Scientist: The target is the uncharacterized protein PM0491 from Pasteurella multocida.

Target sequence: MQLVFSYIEHKSQVIPVCFWKENHQLHPLTGYLNDPMGGLNYFAFLDKVLSMLRDEDIQQGDISSNSWGVEIHGDQVYFCFLFAQEDTSLHFALSRAVLIDILVLWLAFRSQKPVAGYQEVLSFAEA

Starting binder: SSAEARAGVQKVINFLEYNTIFSHVVGPMKTGILEKILSDAEEMRAKEKPGSDMSKAYSRIIELVKAALTQ

Computed backbone of the complex, before any changes:
């Protein structure tokens, strides 16, 4: 599976988006990374999420975004869609360590000067 | 209603506005999920005073969902 980080042009702005290369369907992980968090505080949100994920004393924690319920449970992180939480097609689980790696790369990607069409591709095996 | 209820409804609006613009990249919502959001918003709006801030917020959700269902 390949996760794509991309800068795209929209209305004379260049914005970051994240999607699965093989399938542009709504997915909990890409949804979480894309979630509309209101601009200026997005880096503060990611920094807080990373600090919680890296804190070994936190064995249960809430790192939910605007639209995605995301909870730390030990070494795993569980996702649901907050506006239809019973929809199991939008439930997802990911290794806590893998999520840290993804968020570090996503933060680095978003910290660059935006260049339309620039992409970075992450490949990893499904668990 | 409370500030918490207003904030929750605003989160739905934030998502729907984003997804309306970028669904071709980040993925469209399934019809069943859109219909659930619509039904919930209609039910909740019916409990609000016409013209109130909360009634207007639910109306915005309904507008966005109906637009998405017709694409």
């Amino acid at each position: 599976m390949q996760l794509v980080f991309s800068y795209i042009e929209h209305k004379s702005q260049v914005i970051p988006v994240c999607f699965w290369k093989e399938n542009h369907q709504l997915h909990p992980l890409t949804g979480y990374l894309n979630d509309p968090m209101g601009g200026l505080n997005y880096f503060a949100f990611l920094d807080k999420v990373l600090s919680m994920l890296r804190d070994e004393d936190i064995q249960q924690g809430d790192i939910s975004s605007n639209s995605w319920g995301v909870e730390i449970h030990g070494d795993q992180v569980y996702f649901c869609f907050l506006f239809a939480q019973e929809d199991t097609s939008l439930h997802f689980a990911l290794s806590r360590a893998v999520l840290i790696d993804i968020l570090v790369l996503w933060l680095a990607f978003r910290s660059q000067k935006p260049v339309a069409g620039y992409q970075e591709v992450l490949s990893f095996a499904e668990a | 209603s409370s500030a918490e209820a207003r904030a929750g409804v605003q989160k739905v609006i934030n998502f729907l506005e984003y997804n309306t613009i970028f669904s071709h990249v980040v993925g469209p919502m399934k019809t069943g999920i859109l219909e659930k959001i619509l039904s919930d918003a209609e039910e909740m709006r019916a409990k609000e005073k016409p013209g109130s801030d909360m009634s207007k917020a639910y109306s915005r959700i309904i507008e966005l969902v109906k637009a998405a269902l017709t694409q």

All structures and mutation effects here are inferred from computational predictions, not measured.

The first mutant changes the binder with K11->T, F15->Q and V26->L. What happens?

Colleague: Binder K11 touches target N66 and F83, with a backbone hydrogen bond to N66. Binder F15 nestles among target L26, S67, F81 and F83, while binder V26 only grazes the surface. The modelled interaction gets far weaker, and no reliable pose emerges. Putting polar glutamine in an aromatic patch is a plausible cause. The starting binder remains our reference.

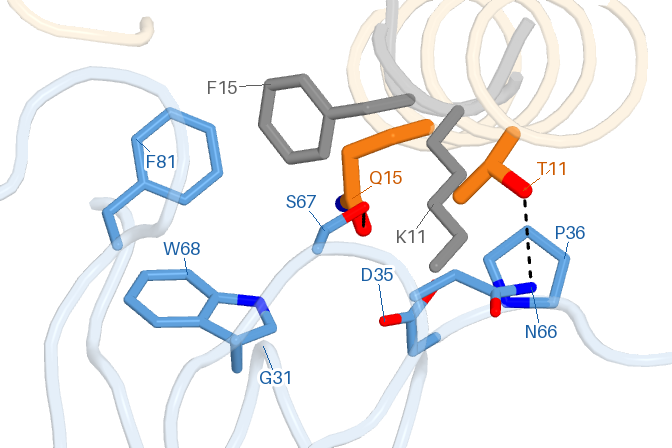
Binder F15->Q and K11->T near target N66, S67 and F81, with old side chains gray, new ones orange and target residues blue. The close-ups each come from a single predicted structure, whose polar contacts are dashed; the text goes by what most predictions agree on, which may be fewer bonds.

Scientist: What about V12->R, Y18->V and K30->D?

Colleague: Binder V12 rests on target F83, binder Y18 on target N34 and P36, and binder K30 hydrogen-bonds to target S89. Predicted strength hardly changes. Arginine still reaches target F83 and valine keeps target P36. The bond to S89 disappears, so it seems dispensable.

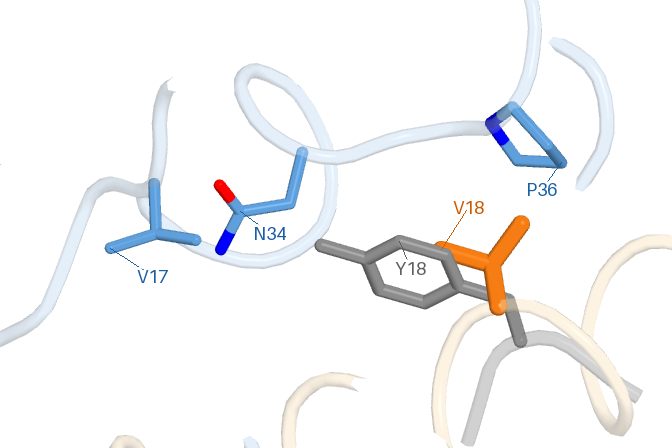
Binder Y18->V beside target V17, N34 and P36.

Scientist: And Y18->R, V25->D, V26->A and I37->L?

Colleague: Besides the contacts at positions 18 and 26, this involves binder V25, against target I8, V17 and F19, and binder I37, against target F83. The modelled interaction weakens sharply. Arginine hydrogen-bonds to the target backbone but sits near target R110, binder positions 25 and 26 disengage, and both hydrogen bonds to target N66 go. Charge repulsion and a carboxylate facing a hydrophobic strand could each contribute.

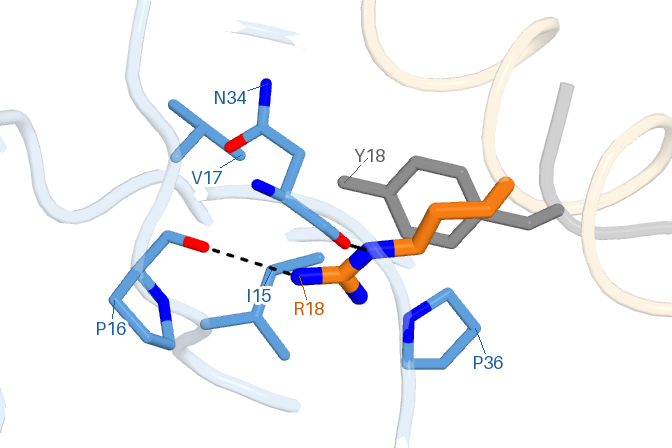
Binder Y18->R with target P16, N34 and P36.

Scientist: Suppose the mutations are F22->L and H24->E.

Colleague: Binder F22 lies against target I8, H10 and I15, and binder H24 just brushes the target's own H24. The prediction comes out level with the reference. Leucine contacts target V17 and N34 instead, and glutamate hydrogen-bonds to target H10, so gains may balance losses.

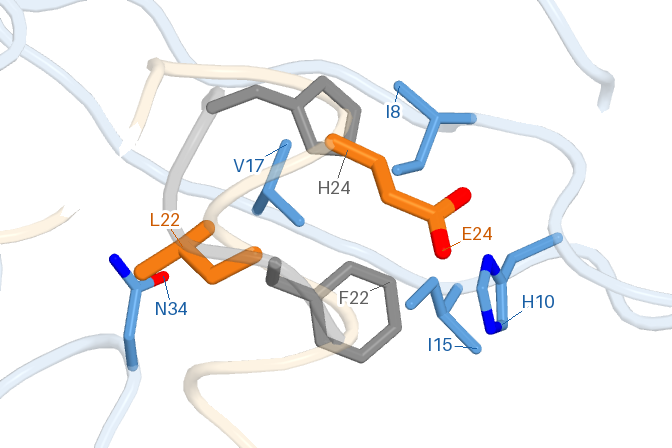
Binder F22->L and H24->E among target I8, H10, I15, V17 and N34.

Scientist: What if Y18->M joins F22->L and H24->E?

Colleague: That also replaces the tyrosine lying on target N34 and P36. The modelled interaction gets slightly stronger, and this mutant becomes the reference. Methionine keeps target P36, while the other two repeat their new contacts. Since the pair alone is neutral, methionine appears to add the small edge, perhaps by fitting more flexibly beside leucine.

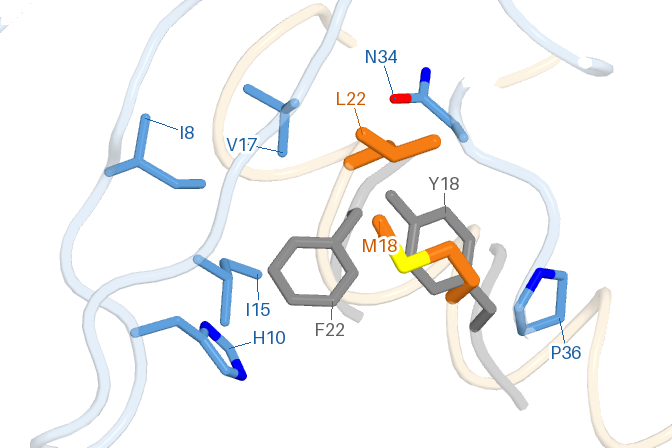
Binder Y18->M and F22->L near target H10, V17, N34 and P36.

Scientist: How do K11->Q, N14->Q and F15->Y fare?

Colleague: Binder K11 and N14 both hydrogen-bond to target N66, and binder F15 sits against target F81 and F83. Predicted binding is much weaker, with no dependable placement of the binder. The patch may have trouble burying tyrosine's hydroxyl, or the glutamines may disturb the nearby bonds; the effects cannot be separated.

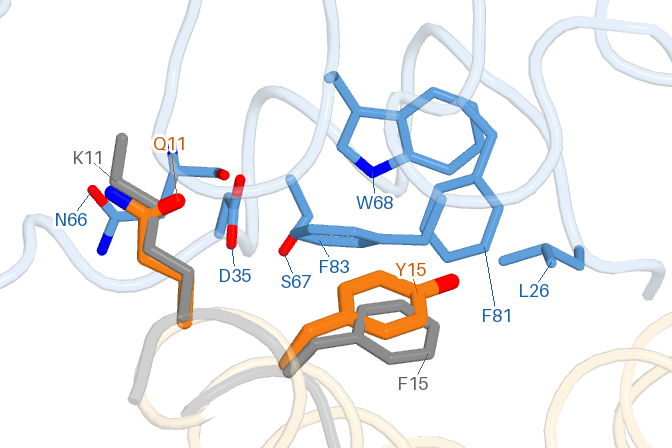
Binder F15->Y and K11->Q with target N66, S67, F81 and F83.

Scientist: What do two serines do, M18->S and K30->S?

Colleague: Binder M18 touches target P36, and binder K30 now leans on target Q25. The modelled interaction holds steady. Serine 18 still meets target P36, while serine 30 makes no lasting contact. Neither long side chain seems essential in this setting.

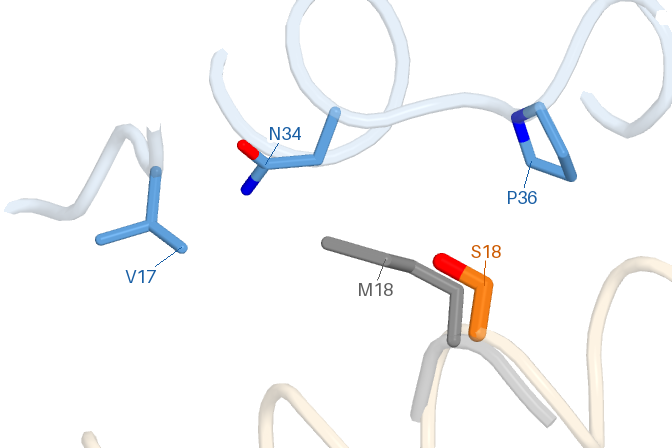
Binder M18->S beside target V17, N34 and P36.

Scientist: Consider V12->G, F15->I, E24->S and I37->F.

Colleague: Binder V12 and F15 share target F83, binder E24 bonds to target H10, and binder I37 skims target F81. The result is a far weaker modelled interaction, with a pose too uncertain to read. Glycine may destabilize the first helix, and branched isoleucine may substitute poorly for a flat ring.

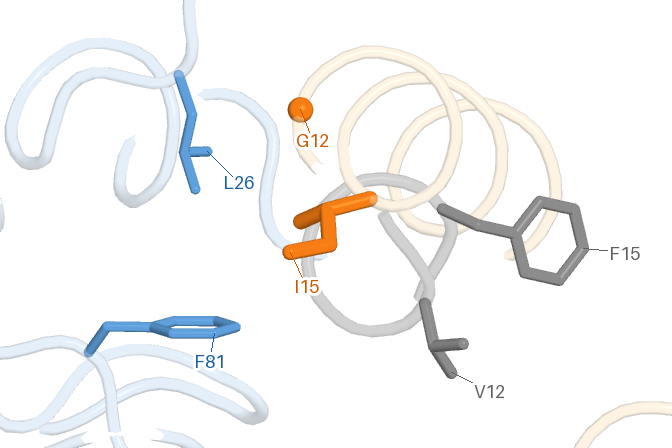
Binder F15->I and V12->G near target L26 and F81, with the old binder overlaid on the new pose.

Scientist: And V12->K, N14->L and E24->N?

Colleague: The valine contacts target F83, the asparagine target P36 and N66, and the glutamate target H10. Predicted strength falls steeply. Lysine and leucine retain packing, but the hydrogen bonds to target H10 and N66 vanish, including the one from binder K11. Losing several polar contacts together may be the problem.

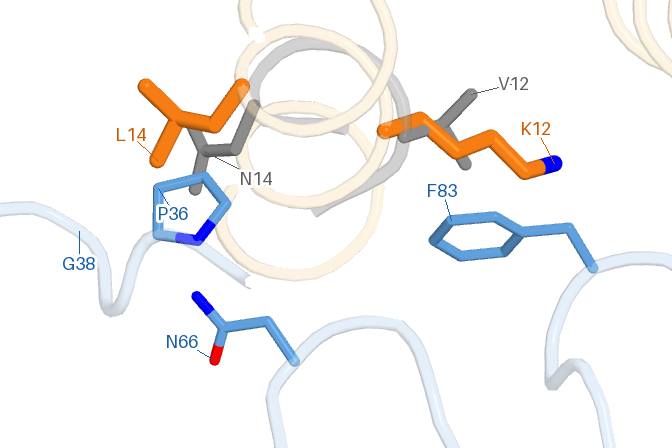
Binder N14->L and V12->K with target P36, G38, N66 and F83.

Scientist: What comes of G8->L with I37->M?

Colleague: Binder G8 has no stable contact, and binder I37 scarcely reaches target F81. The modelled interaction gets stronger, so both mutations enter the reference. Leucine settles on target F83, and methionine spans target F81 and F83. Fuller hydrophobic coverage of those rings probably helps, though neither mutation is tested alone.

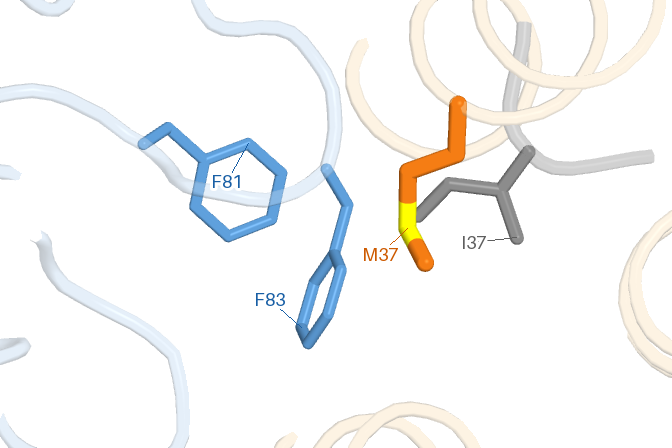
Binder I37->M beside target F81 and F83.

Scientist: Take N14->W, F15->W, L22->I and M37->I.

Colleague: Binder N14 bonds to target N66, binder F15 and M37 cover target F81 and F83, and binder L22 meets target V17 and N34. There is little change in the modelled interaction. Positions 15, 22 and 37 keep their partners, suggesting that another large aromatic fits at 15. Tryptophan 14 lies on target P36 and G38, possibly offsetting the lost hydrogen bond.

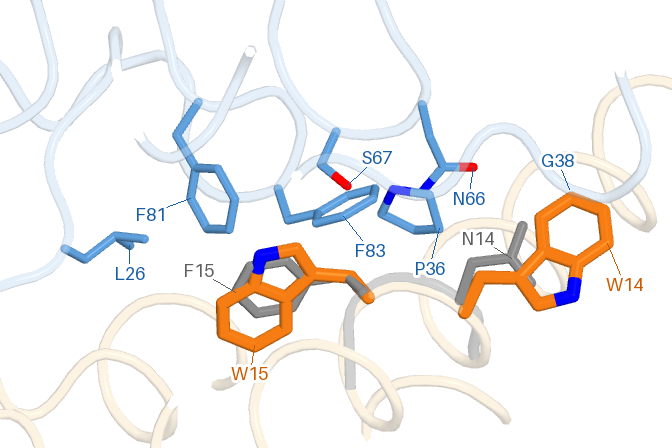
Binder F15->W and N14->W among target P36, G38, N66, F81 and F83.

Scientist: How about V12->M and E17->Q?

Colleague: Binder V12 touches target F83, whereas binder E17 has no regular partner. This mutant is predicted to bind more weakly. Methionine keeps target F83 and glutamine remains unengaged. Some contacts elsewhere are lost and others gained, so the contacts offer no clear explanation.

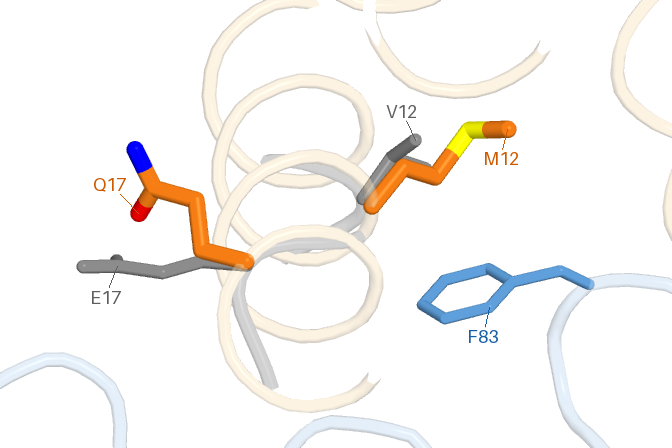
Binder V12->M and E17->Q, shown with target F83.

Scientist: What is the effect of V25->G and M44->R?

Colleague: Binder V25 now rests on target I8 and H10, and binder M44 makes no consistent contact. Computed strength stays about the same. Glycine gives up most of that packing, while arginine forms a salt bridge with target E86, which might compensate.

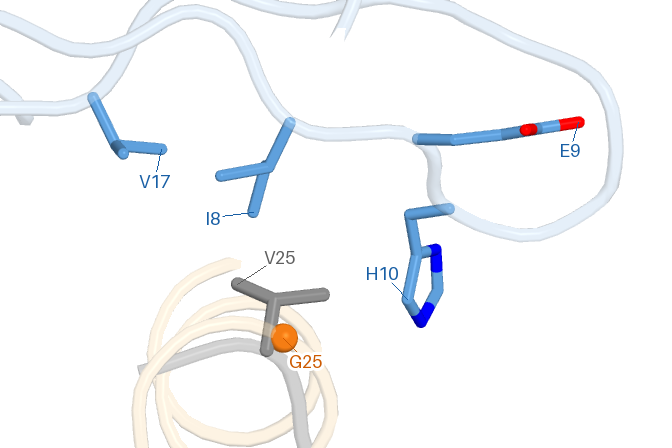
Binder V25->G near target I8, H10 and V17.

Scientist: And K11->Y, V12->K and E43->L?

Colleague: Binder K11 engages target N66 and F83, binder V12 also meets F83, and binder E43 sits near the like-charged target E86. The modelled interaction is essentially unchanged, although the pose shifts. Tyrosine and lysine preserve the packing, but the hydrogen bonds to target N66 go. Aromatic contact and relief of charge repulsion may make up the difference.

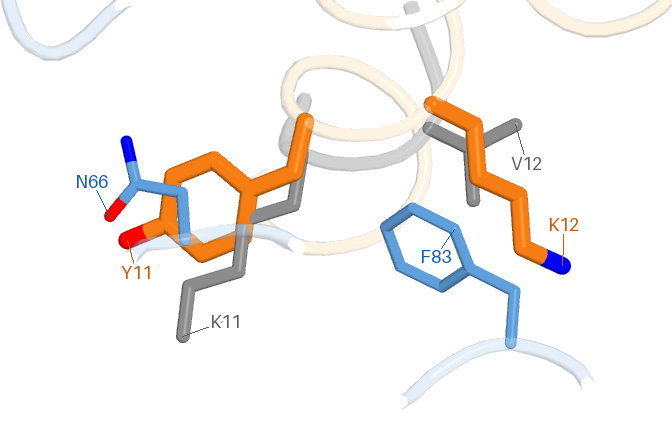
Binder K11->Y and V12->K beside target N66 and F83.

Scientist: What about V26->A and M29->D?

Colleague: Binder V26 contacts target V17, F19 and H24, and binder M29, in the loop, touches target L26. The prediction barely moves. Alanine keeps a backbone hydrogen bond to target H24, and aspartate brushes target H24 and Q25. The lost side-chain packing appears expendable here.

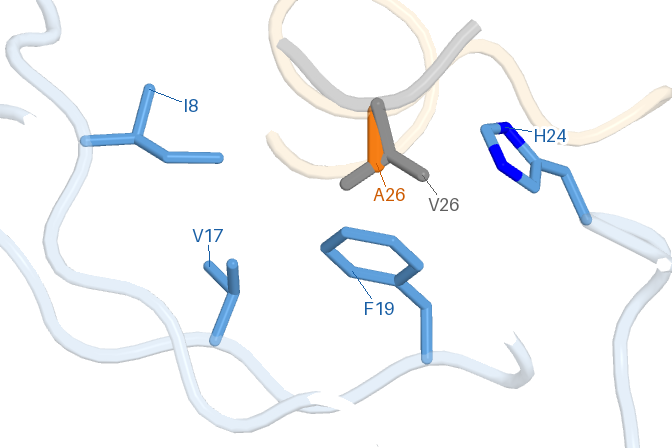
Binder V26->A with target I8, V17, F19 and H24.

Scientist: Suppose K11->V is paired with M18->S.

Colleague: The lysine lies along target N66 and F83, and the methionine now touches the target's M37. The modelled interaction becomes far weaker. Valine keeps the packing, but binder positions 11 and 14 lose their hydrogen bonds to target N66, and serine only grazes target P36. Serine's earlier tolerance casts suspicion on valine, a poor helix former, although the reference has since changed.

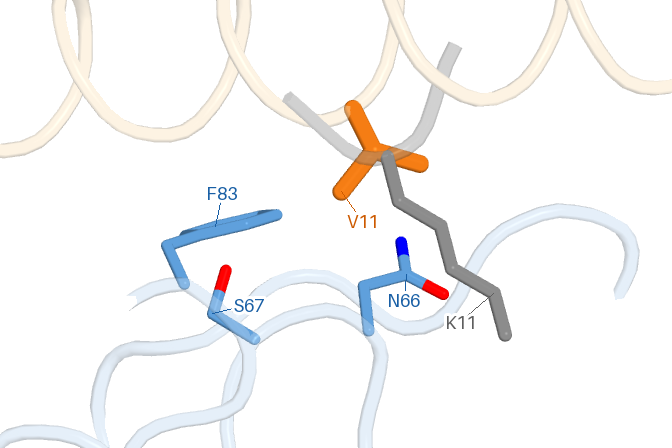
Binder K11->V near target N66, S67 and F83.

Scientist: How does a mutant with N19->M, V25->G, P28->I and M29->D compare?

Colleague: Binder N19 has no steady partner, and binder P28 hardly reaches target H24. The valine touches target I8 and H10, and the methionine target L26. The modelled interaction strengthens, making this the reference. Methionine 19 covers target L26, isoleucine lies along target H24, Q25 and L26, and aspartate pairs its backbone with that of target H24. Glycine just skims target I8. Since V25->G and M29->D each appear in neutral mutants, the new packing at 19 and 28 is the likelier cause, though all four may cooperate.

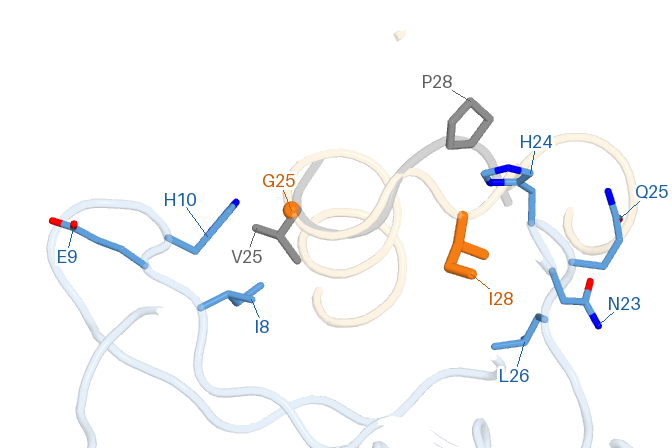
Binder P28->I and V25->G among target I8, H10, H24, Q25 and L26.

Scientist: What happens with V12->M and M19->F?

Colleague: Binder V12 sits on target F83, and binder M19 on target L26. Predicted binding is comparable to the reference. Both replacements keep those partners, suggesting room for other hydrophobic shapes. Methionine at 12 is therefore not always accompanied by a loss.

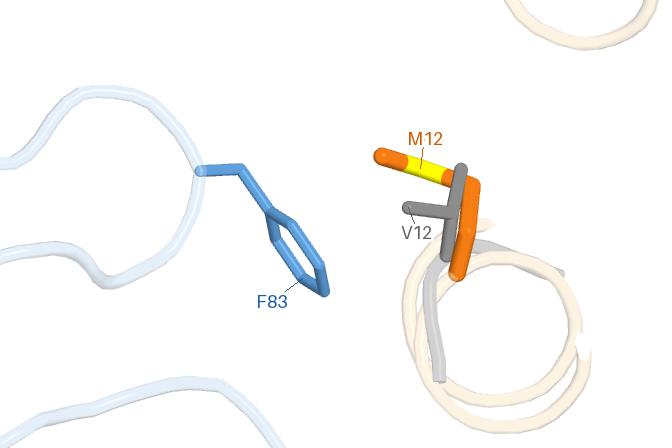
Binder V12->M beside target F83.

Scientist: And K36->P with M37->I?

Colleague: Binder K36 makes a salt bridge with target D87, hydrogen-bonds to target S89 and touches target L90. Binder M37 spans target F81 and F83. The modelled interaction is neither clearly stronger nor weaker. Proline keeps only target L90, and isoleucine retains both rings, so the lysine's polar contacts seem optional.

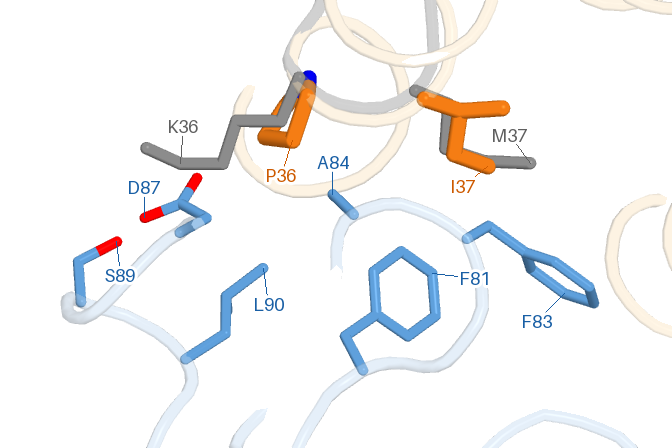
Binder K36->P and M37->I with target F81, F83, D87, S89 and L90.

Scientist: Which design ranks highest overall?

Colleague: The one carrying G8->L, Y18->M, N19->M, F22->L, H24->E, V25->G, P28->I, M29->D and I37->M. Its modelled interaction is far stronger than the starting binder's, and its interface is confidently predicted.

Its sequence: SSAEARALVQKVINFLEMMTILSEGVGIDKTGILEKMLSDAEEMRAKEKPGSDMSKAYSRIIELVKAALTQ

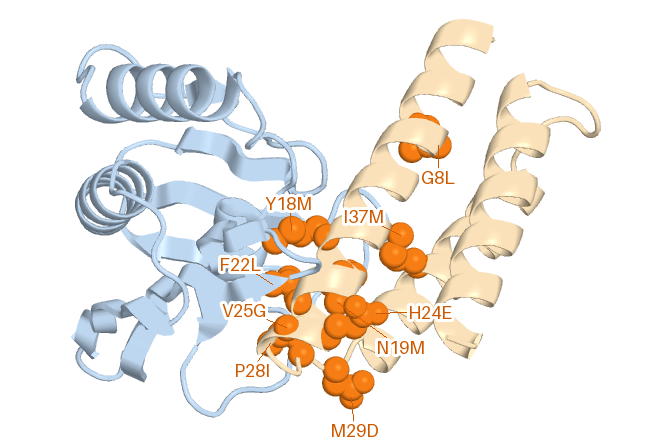
The whole final complex, with the target pale blue, the binder pale orange and side chains that differ from the start as orange spheres.

Scientist: So what does this target want from a binder?

Colleague: The predictions favor hydrophobic cover over target F81 and F83, supplied by binder L8, V12, F15, I33 and M37. Position 15 appears to suit phenylalanine or tryptophan, and position 37 methionine or isoleucine. They also favor nonpolar side chains at binder 19 and 28 against the target loop from H24 to L26, supported by backbone hydrogen bonds. Methionine at 18 and leucine at 22 suit the surface around target N34.

For polar contacts, the favored design uses binder K11 and N14 at target N66, and binder E24 at target H10. Bulky aromatics at 11 or 14 are tolerated in some combinations, while binder 30 and 36 seem permissive.

The predictions disfavor mutants with glutamine, tyrosine or isoleucine at binder 15; threonine, glutamine or valine at 11; leucine or glutamine at 14; or arginine at 18 together with aspartate at 25. Each of these comes with other mutations, so the warning applies most firmly to the combinations.